# Antibody Fv designs against a ribonuclease P protein

The target is the protein component of ribonuclease P from Acidobacteriota, possibly a single domain of it.

Target sequence: MRHTLRPHERVRRRPEFLQAYEQGRKHHARFMTMFARECSLPAARLGVSATRKFGPAVVRNRAKRRARELFRHHKPMPGVDLVIIPRRGFDTVAFQELVTDFLSALRRLRVRVVANEGMAT

Starting Fv: VH: EVQLQQSGAELVKPGASVKLSCKASGYIIEYYATHWVKQRPGQGLEWIGLILLLLDMSYYNEKFKTRATLTVDKSSSTAYMQLSSLTSEDSAVYYCARRASETGTAHLDVWGTGTTVTVSS VL: QIVLTQSPALMAASPGEKVTITCSVSSSISTNFLHWYQQKSETSPKPWIYGASNLASGVPIRFSGSGSGTSYSLTISSLEAEDAATYYCQQSQQLPATFGGGTKLEIK

Here is the predicted structure of the unmutated complex.
Amino acid sequence: MRHTLRPHERVRRRPEFLQAYEQGRKHHARFMTMFARECSLPAARLGVSATRKFGPAVVRNRAKRRARELFRHHKPMPGVDLVIIPRRGFDTVAFQELVTDFLSALRRLRVRVVANEGMAT
Amino acid sequence: EVQLQQSGAELVKPGASVKLSCKASGYIIEYYATHWVKQRPGQGLEWIGLILLLLDMSYYNEKFKTRATLTVDKSSSTAYMQLSSLTSEDSAVYYCARRASETGTAHLDVWGTGTTVTVSS
Amino acid sequence: QIVLTQSPALMAASPGEKVTITCSVSSSISTNFLHWYQQKSETSPKPWIYGASNLASGVPIRFSGSGSGTSYSLTISSLEAEDAATYYCQQSQQLPATFGGGTKLEIK
């Protein structure tokens, strides 16, 4: 059975998304805008902000699933809140292109990735 | 060059509304929070609120929440603040300011020229 | 909300003197989120020091910032006439953003 993100690995509330913007570093990548905020939590967390301007619910849900997959395979070290805002093409482009874009964004934001990324359970 | 140009001085009567403009140049306004700050003559700085289109969010100081409305027109790169039910206490200079995004500090790195609002009968 | 208290509210000093302005914060914050702005009469505030100790672009090296937790300061090592202004501290760690009441610095 495929694993989903656990509740403690998610940024869920709108004030937390704003906090990640206000206190984090930002990078505009090809298919996503990314914020990274350092925090004291014992886990890395992912928030995905796909508004109605991005597309209908089916499109937004697809983007959220792809963002969670990126995060599972290339999980940041604990102590960061990561927010992804999908841009045009995020929901449709080949997944490997998203991986390249995601990893490049992490490097520009100085976010370290766990050495055994995505291999667990 | 990054700049914020604000609209000219306003002379208004008590009970009226005013809509102040703040035109951004040299950057994409959607990606930066725009803050608004009030300064009465001879007084300090009072934070009004912010708007960030990237997350489709606004946040207001409770003191202004019922009378102030923040908007952004992406196509004209212009932020607006509407303030209603004006009293003499609203006579002030109003600044817009851009929140820094690249440093992870959230300071206000670019300030507008200011708009003086005078409320008199 | 986080309250910032500046001291002194008003001061005067002679050219060449060392000047220190303080900002007390009602609860501990990270140094990344304490900032200083300079405002001269009838002009917009200017970013001056950000993240407690980083000088904004164009700020003379005679200015410095320090502090941590609940206590921060701005220091001018040798006062010059153009330094006459009002200085505000600001915190950006928690919304609503808040400013100190200001320190008006005058030249004797």
């Amino acid at each position: 059975m495929r694993h989903t993100l656990r509740p403690h690995e998610r940024v869920r509330r709108r004030p937390e998304f704003l906090q990640a913007y206000e206190q984090g570093r930002k990078h505009h990548a090809r298919f996503m805008t990314m914020f990274a905020r350092e925090c004291s939590l014992p886990a890395a967390r992912l928030g995905v902000s796909a508004t109605r301007k991005f597309g209908p619910a089916v499109v937004r849900n697809r983007a959220k699933r792809r963002a969670r997959e990126l995060f599972r395979h290339h999980k940041p070290m604990p102590g960061v809140d990561l927010v992804i805002i999908p841009r045009r093409g995020f929901d449709t482009v080949a997944f490997q292109e998203l991986v390249t874009d995601f990893l490049s964004a992490l490097r520009r934001l100085r976010v370290r990735v766990v050495a055994n990324e995505g291999m667990a359970t | 060059e990054v700049q914020l140009q604000q609209s000219g001085a306003e002379l208004v009567k008590p009970g009226a509304s005013v809509k102040l403009s703040c035109k951004a140049s040299g950057y994409i306004i959607e990606y930066y929070a725009t803050h608004w700050v009030k300064q009465r003559p001879g007084q300090g700085l009072e934070w009004i609120g912010l708007i960030l289109l990237l997350l489709d969010m606004s946040y207001y100081n409770e003191k202004f929440k019922t009378r102030a409305t923040l908007t952004v027109d992406k196509s004209s790169s212009t932020a607006y603040m509407q303030l209603s039910s004006l009293t003499s206490e609203d006579s002030a200079v109003y600044y817009c300011a851009r929140r820094a995004s690249e440093t992870g500090t959230a300071h206000l790195d670019v300030w507008g020229t200011g708009t003086t609002v005078t409320v008199s009968s | 909300q986080i309250v910032l208290t500046q001291s002194p509210a008003l001061m005067a000093a002679s050219p060449g003197e060392k000047v220190t302005i303080t900002c007390s914060v009602s609860s501990s914050i990270s140094t990344n989120f304490l900032h200083w702005y300079q405002q001269k009469s009838e002009t917009s505030p200017k970013p001056w020091i950000y993240g407690a100790s980083n000088l904004a672009s164009g700020v003379p090296i005679r200015f410095s910032g320090s502090g941590s937790g609940t206590s921060y300061s701005l220091t001018i090592s040798s006062l010059e006439a153009e330094d006459a202004a009002t200085y505000y501290c600001q915190q950006s760690q928690q919304l609503p953003a808040t400013f100190g009441g200001g320190t008006k610095l005058e030249i004797k």

Numbering runs sequentially along each chain. Binder residues are marked heavy or light, and all others belong to the target. Every structure and outcome here comes from a computed prediction, and none is a laboratory measurement.

The site combines helical residues (R14, P15, F17, L18, Y21, E22, Q23 and K53), strand residues (K26, H28, T33, F35, S49 and I85) and loop residues T51 and R87. In the starting design, CDR-H2 lies across a hydrophobic patch, CDR-H1 and CDR-H3 meet the region around Y21, and the light chain touches L18 and Q23. Each candidate is compared with the baseline, the best design up to that point.

## Light Q93N

Light Q93N leaves the prediction essentially unchanged. This CDR-L3 position keeps its backbone hydrogen bond to target Q23, which seems not to need the longer amide. Elsewhere, heavy K74 comes near the similarly charged target K53. The starting design remains the baseline.

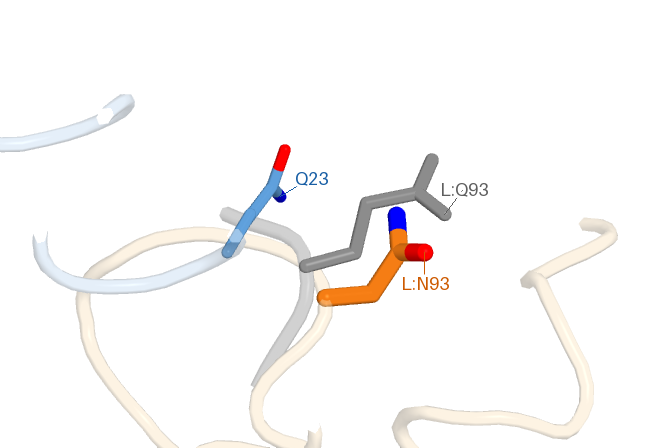
Light Q93N beside target Q23, with the old side chain gray, the new one orange and target residues blue. In every panel, a dashed line is a polar contact in that particular model; a bond that most other predictions lack is treated as absent in the text.

## Heavy S101A

Heavy S101A comes out level with the baseline. In CDR-H3, serine hydrogen-bonds to target K26, whereas alanine only grazes it, and heavy R99 now sits near that lysine's positive charge. The serine's bond apparently contributes little. Serine stays.

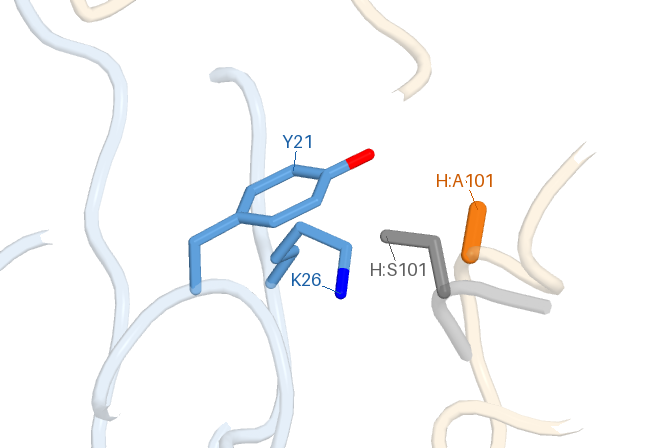
Heavy S101A with target Y21 and K26.

## Heavy R99T

Heavy R99T brings a large predicted gain. The CDR-H3 arginine packs against target Y21 and E22, hydrogen-bonds to their backbones and forms a salt bridge with E22. Threonine makes just a hydrogen bond to E22, and heavy Y31 also loses its backbone bond to target K26.

The contacts alone do not explain the gain. One possibility is that the long, charged arginine is costly to accommodate here, and a compact polar residue fits more easily. This candidate becomes the baseline.

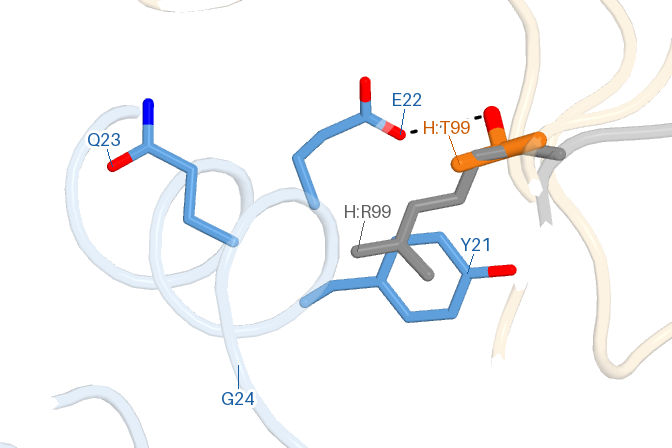
Heavy R99T with target Y21, E22, Q23 and G24.

## Heavy L53M

Heavy L53M makes no clear difference. Both side chains merely brush target K53, suggesting that this CDR-H2 position is peripheral. Heavy L55 loses the backbone hydrogen bond to target R14 that it has in the current baseline, without evident cost. Leucine is retained.

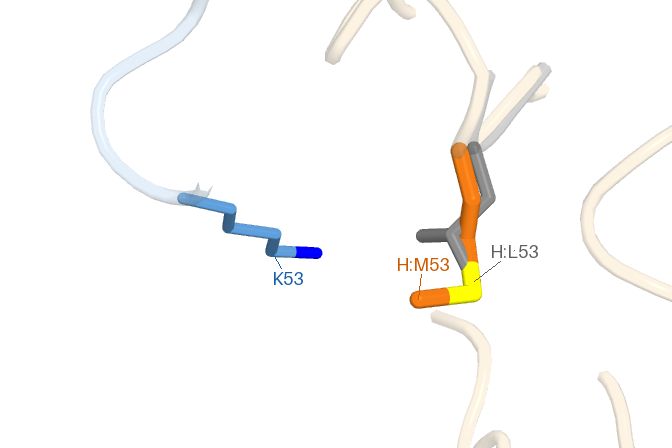
Heavy L53M beside target K53.

## Heavy G104D

With heavy G104D, the prediction holds steady. The CDR-H3 glycine lightly touches target E22, Q23 and G24. Aspartate extends that loose contact to R25 but forms no salt bridge with it, and the backbone bond from heavy L55 to target R14 drops out. The replacement is not kept.

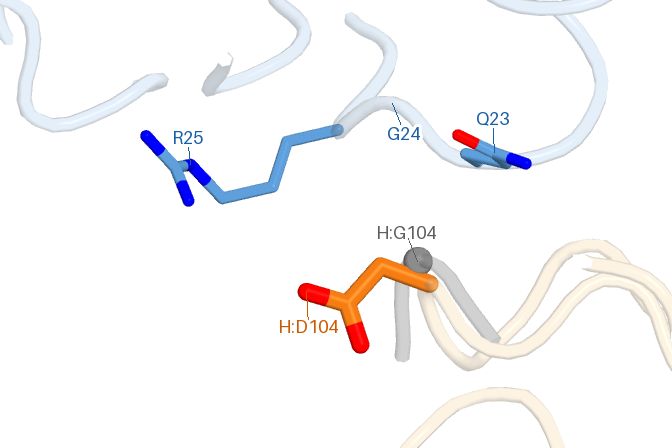
Heavy G104D with target Q23, G24 and R25.

## Heavy Y31L

Heavy Y31L is neutral in the prediction. Like tyrosine, leucine at this CDR-H1 position rests against target H28 and makes a backbone hydrogen bond to Y21. The aromatic ring and its hydroxyl therefore seem dispensable, though the baseline keeps tyrosine.

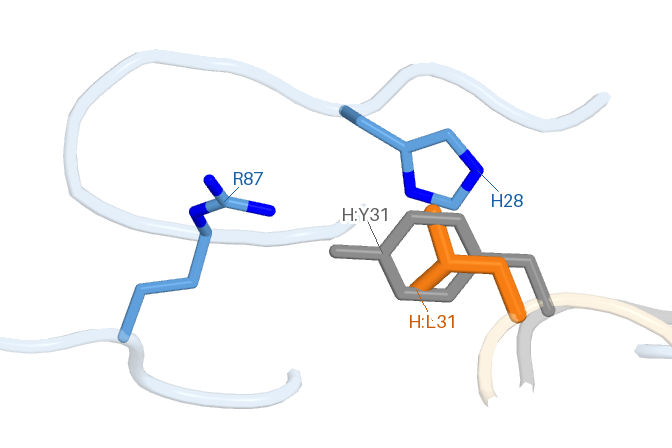
Heavy Y31L with target H28 and R87.

## Heavy S101A alongside heavy T99

Heavy S101A, now on the baseline carrying heavy T99, again comes out even. Here serine has only slight contact with target G24 and K26, and alanine has no consistent contact at all. There appears to be little interaction to lose, and the baseline stands.

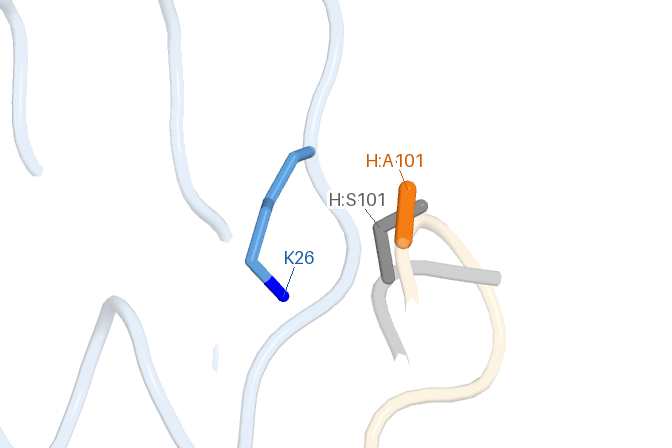
Heavy S101A beside target K26.

## Heavy L52Y

Heavy L52Y gives a large predicted loss. The CDR-H2 leucine packs against target Y21, but with tyrosine the Fv has no reliable placement, so new contacts cannot be read. The larger ring plausibly crowds a space that suits leucine. The candidate is set aside.

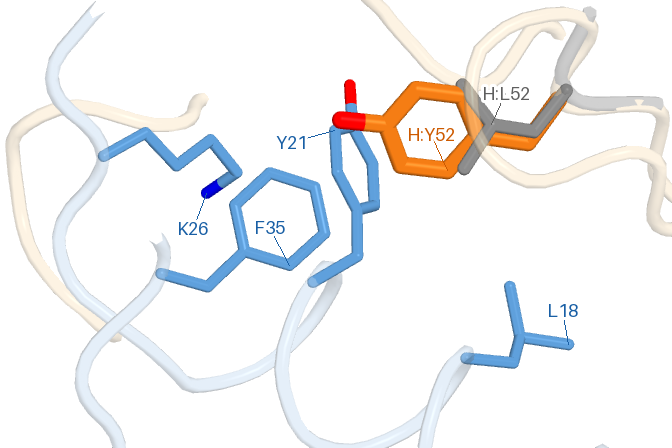
Heavy L52Y laid onto the earlier design's pose, with target L18, Y21, K26 and F35.

## Heavy L55M

Heavy L55M lands about even with the baseline. The CDR-H2 leucine packs against target F17, F35 and I85. Methionine keeps those partners and reaches L18, Y21 and S49, but lacks the backbone bond to R14.

Nearby, heavy L52, M57 and Y59 gain packing with target L18, F17 and P15, respectively, while heavy Y31 loses its packing with H28. The patch seems to accept a flexible hydrophobic chain without rewarding the wider contact. Leucine stays.

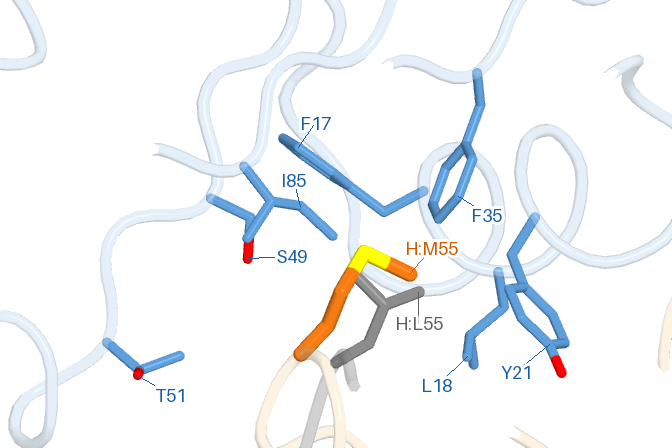
Heavy L55M with target F17, L18, Y21, F35, S49, T51 and I85.

## Heavy L55T

Heavy L55T comes out far behind in the prediction. Leucine's packing against target F17, F35 and I85 gives way to an uncertain binding pose. Since methionine is tolerated, the likely problem is that threonine is too short and polar to fill this hydrophobic patch. It is not adopted.

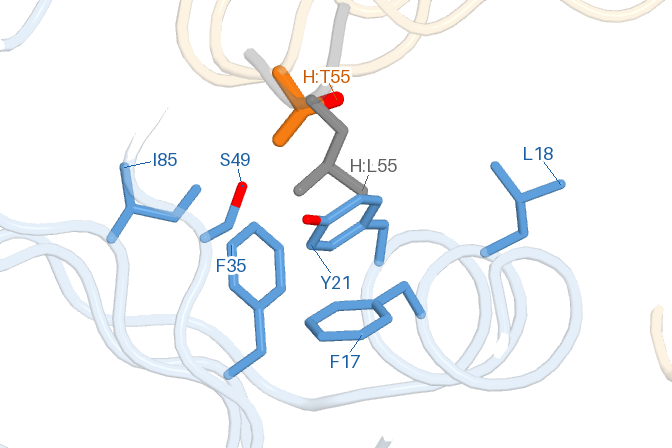
Heavy L55T with target F17, L18, Y21, F35, S49 and I85.

## Heavy L54P

The prediction falls sharply with heavy L54P. Leucine lies against target F35 and I85, while the proline candidate has no dependable pose. Proline shortens the side chain, removes a backbone NH and restricts the shape of CDR-H2, any of which could be responsible. The baseline is unchanged.

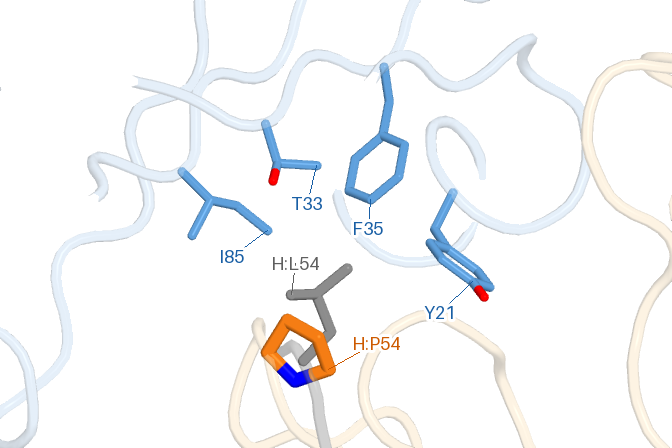
Heavy L54P with target Y21, T33, F35 and I85.

## Heavy A33K

Heavy A33K is a large predicted loss. The CDR-H1 alanine sits against target Y21 and hydrogen-bonds to it through the backbone. With lysine, the complex cannot be placed with confidence. So close an approach probably leaves no room for a long, charged side chain, even with target E22 nearby. Alanine remains.

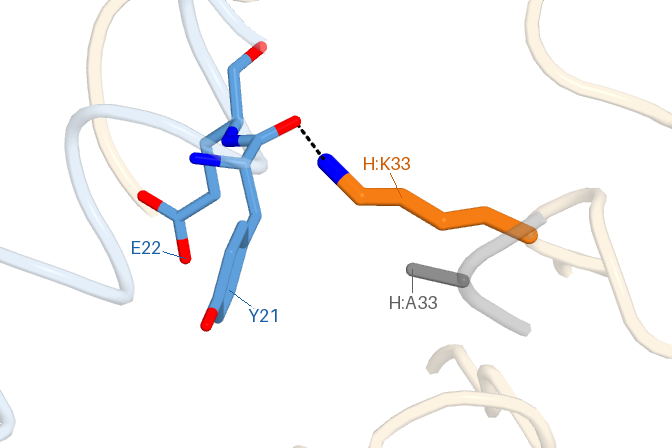
Heavy A33K with target Y21 and E22.

## Heavy S101N

Heavy S101N comes out ahead in the prediction. Where serine only skims target G24 and K26, asparagine packs against Y21 and K26, hydrogen-bonds to Y21 and makes a backbone hydrogen bond with K26. Heavy L55 also trades its bond to target R14 for packing against L18.

The amide seems to have the reach and polarity to engage a surface that serine and alanine leave largely unused. The baseline now carries heavy R99T + heavy S101N.

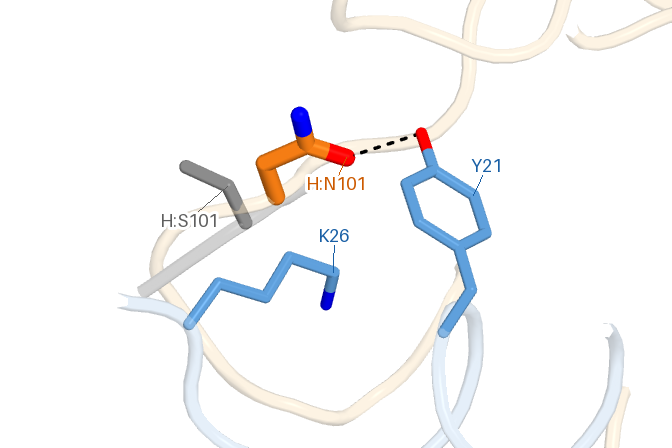
Heavy S101N with target Y21 and K26.

## Heavy A106V

Heavy A106V falls far behind the baseline in the prediction. The CDR-H3 alanine packs against target E22, and valine adds Q23. However, heavy N101 loses both its hydrogen bond and its packing with target Y21, and heavy L55 loses its packing with L18. The branched side chain may push the loop out of position, costing more than it adds. Alanine is kept.

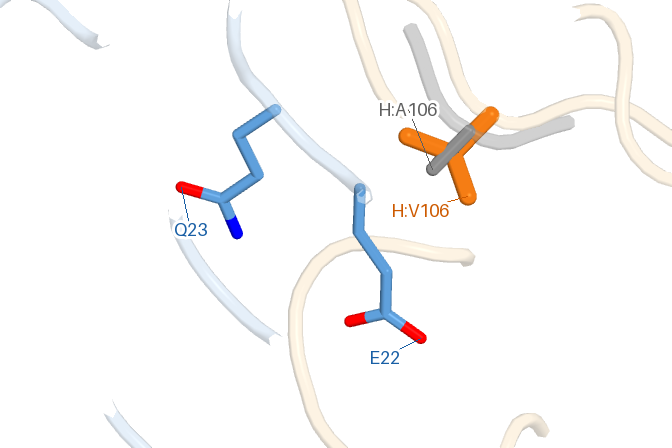
Heavy A106V with target E22 and Q23.

## Light F33Y

Light F33Y yields neither a predicted gain nor a loss. Either ring at this CDR-L1 position rests on target Q23, and the hydroxyl adds no hydrogen bond. Heavy Y59 picks up packing with target P15, and light Q93 a backbone bond to Q19, without evident benefit. Phenylalanine stays.

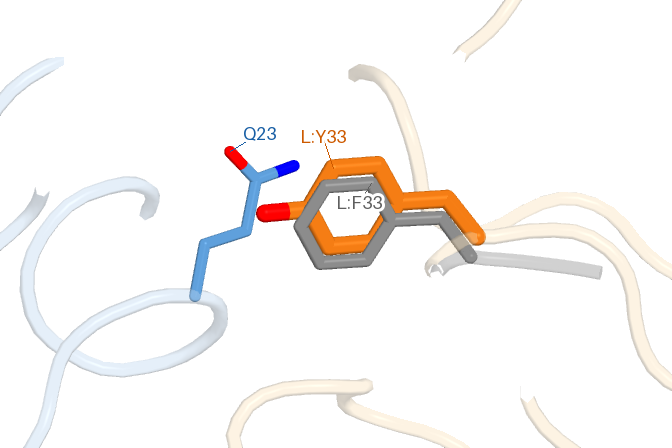
Light F33Y beside target Q23.

## Light A97K

Light A97K produces a predicted gain. The CDR-L3 alanine has no lasting contact with the target, while lysine reaches E22 and forms a salt bridge. Heavy L55 regains its backbone bond to target R14 and gives up packing with L18, and light Q93 loses its backbone bond to Q23.

The likely benefit is a well-placed charge partner for E22, which lost its salt bridge with heavy R99T. Lysine joins the baseline.

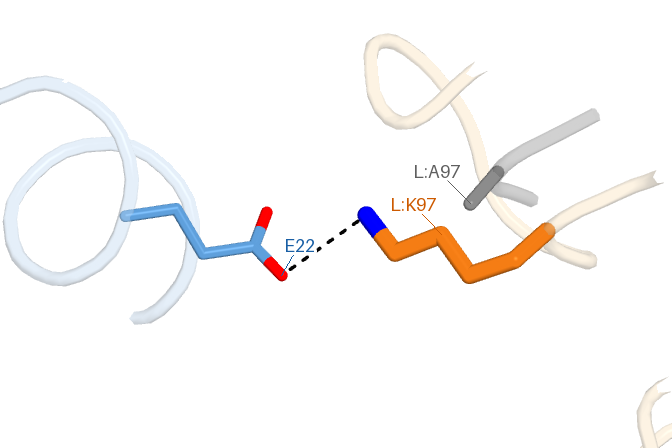
Light A97K beside target E22.

## Light K97R

Light K97R results in a large predicted loss. Arginine preserves the salt bridge to target E22, but heavy A33 and T99 lose their packing with Y21, and light L95 loses its packing with L18. Heavy L54 gains contact with Y21. Charge alone appears insufficient, and the bulkier guanidinium group may shift how the Fv sits on the helix. Lysine is retained.

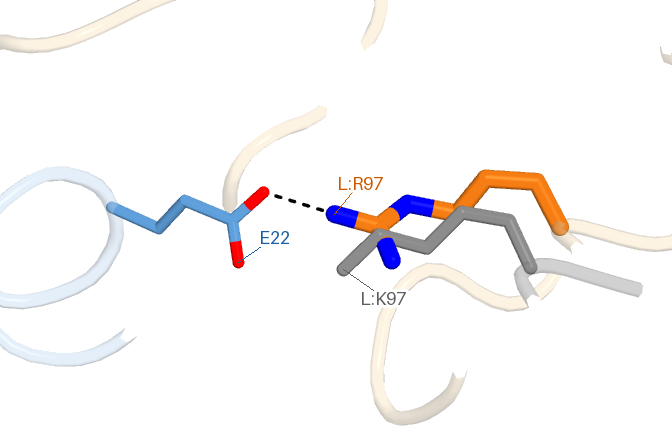
Light K97R beside target E22.

## The resulting design

The best design is heavy R99T + heavy S101N + light A97K. It comes out far ahead of the start in the prediction, with a confidently modelled interface.

Final Fv: VH: EVQLQQSGAELVKPGASVKLSCKASGYIIEYYATHWVKQRPGQGLEWIGLILLLLDMSYYNEKFKTRATLTVDKSSSTAYMQLSSLTSEDSAVYYCARTANETGTAHLDVWGTGTTVTVSS VL: QIVLTQSPALMAASPGEKVTITCSVSSSISTNFLHWYQQKSETSPKPWIYGASNLASGVPIRFSGSGSGTSYSLTISSLEAEDAATYYCQQSQQLPKTFGGGTKLEIK

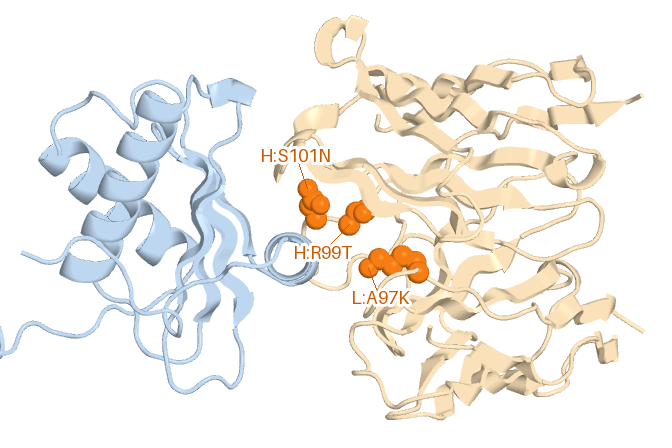
The whole final complex, with the target pale blue, the binder pale orange and side chains that differ from the start as orange spheres.

## What the predictions favor against this target

The predictions favor hydrophobic cover from CDR-H2 over target F17, F35 and I85. Leucine suits heavy 54, and leucine or methionine suits heavy 55. Heavy L50, M57 and Y59 and light L95 cover target L18, though these positions are untested.

Around target Y21, the preference is for a close fit, with alanine at heavy 33, leucine at heavy 52, compact threonine at heavy 99 and a hydrogen-bonding asparagine at heavy 101 that also engages target K26. Target E22 is best served by lysine at light 97, with a small alanine alongside at heavy 106. Heavy 31, 53 and 104 and light 33 and 93 tolerate the replacements tried but gain nothing from them.

The predictions argue against added bulk near target Y21 and E22, as with heavy K33, Y52, R99 and V106 or light R97. They also disfavor proline at heavy 54 and a short polar residue at heavy 55. An extra contact or salt bridge appears worthwhile only when the surrounding packing against target Y21 survives.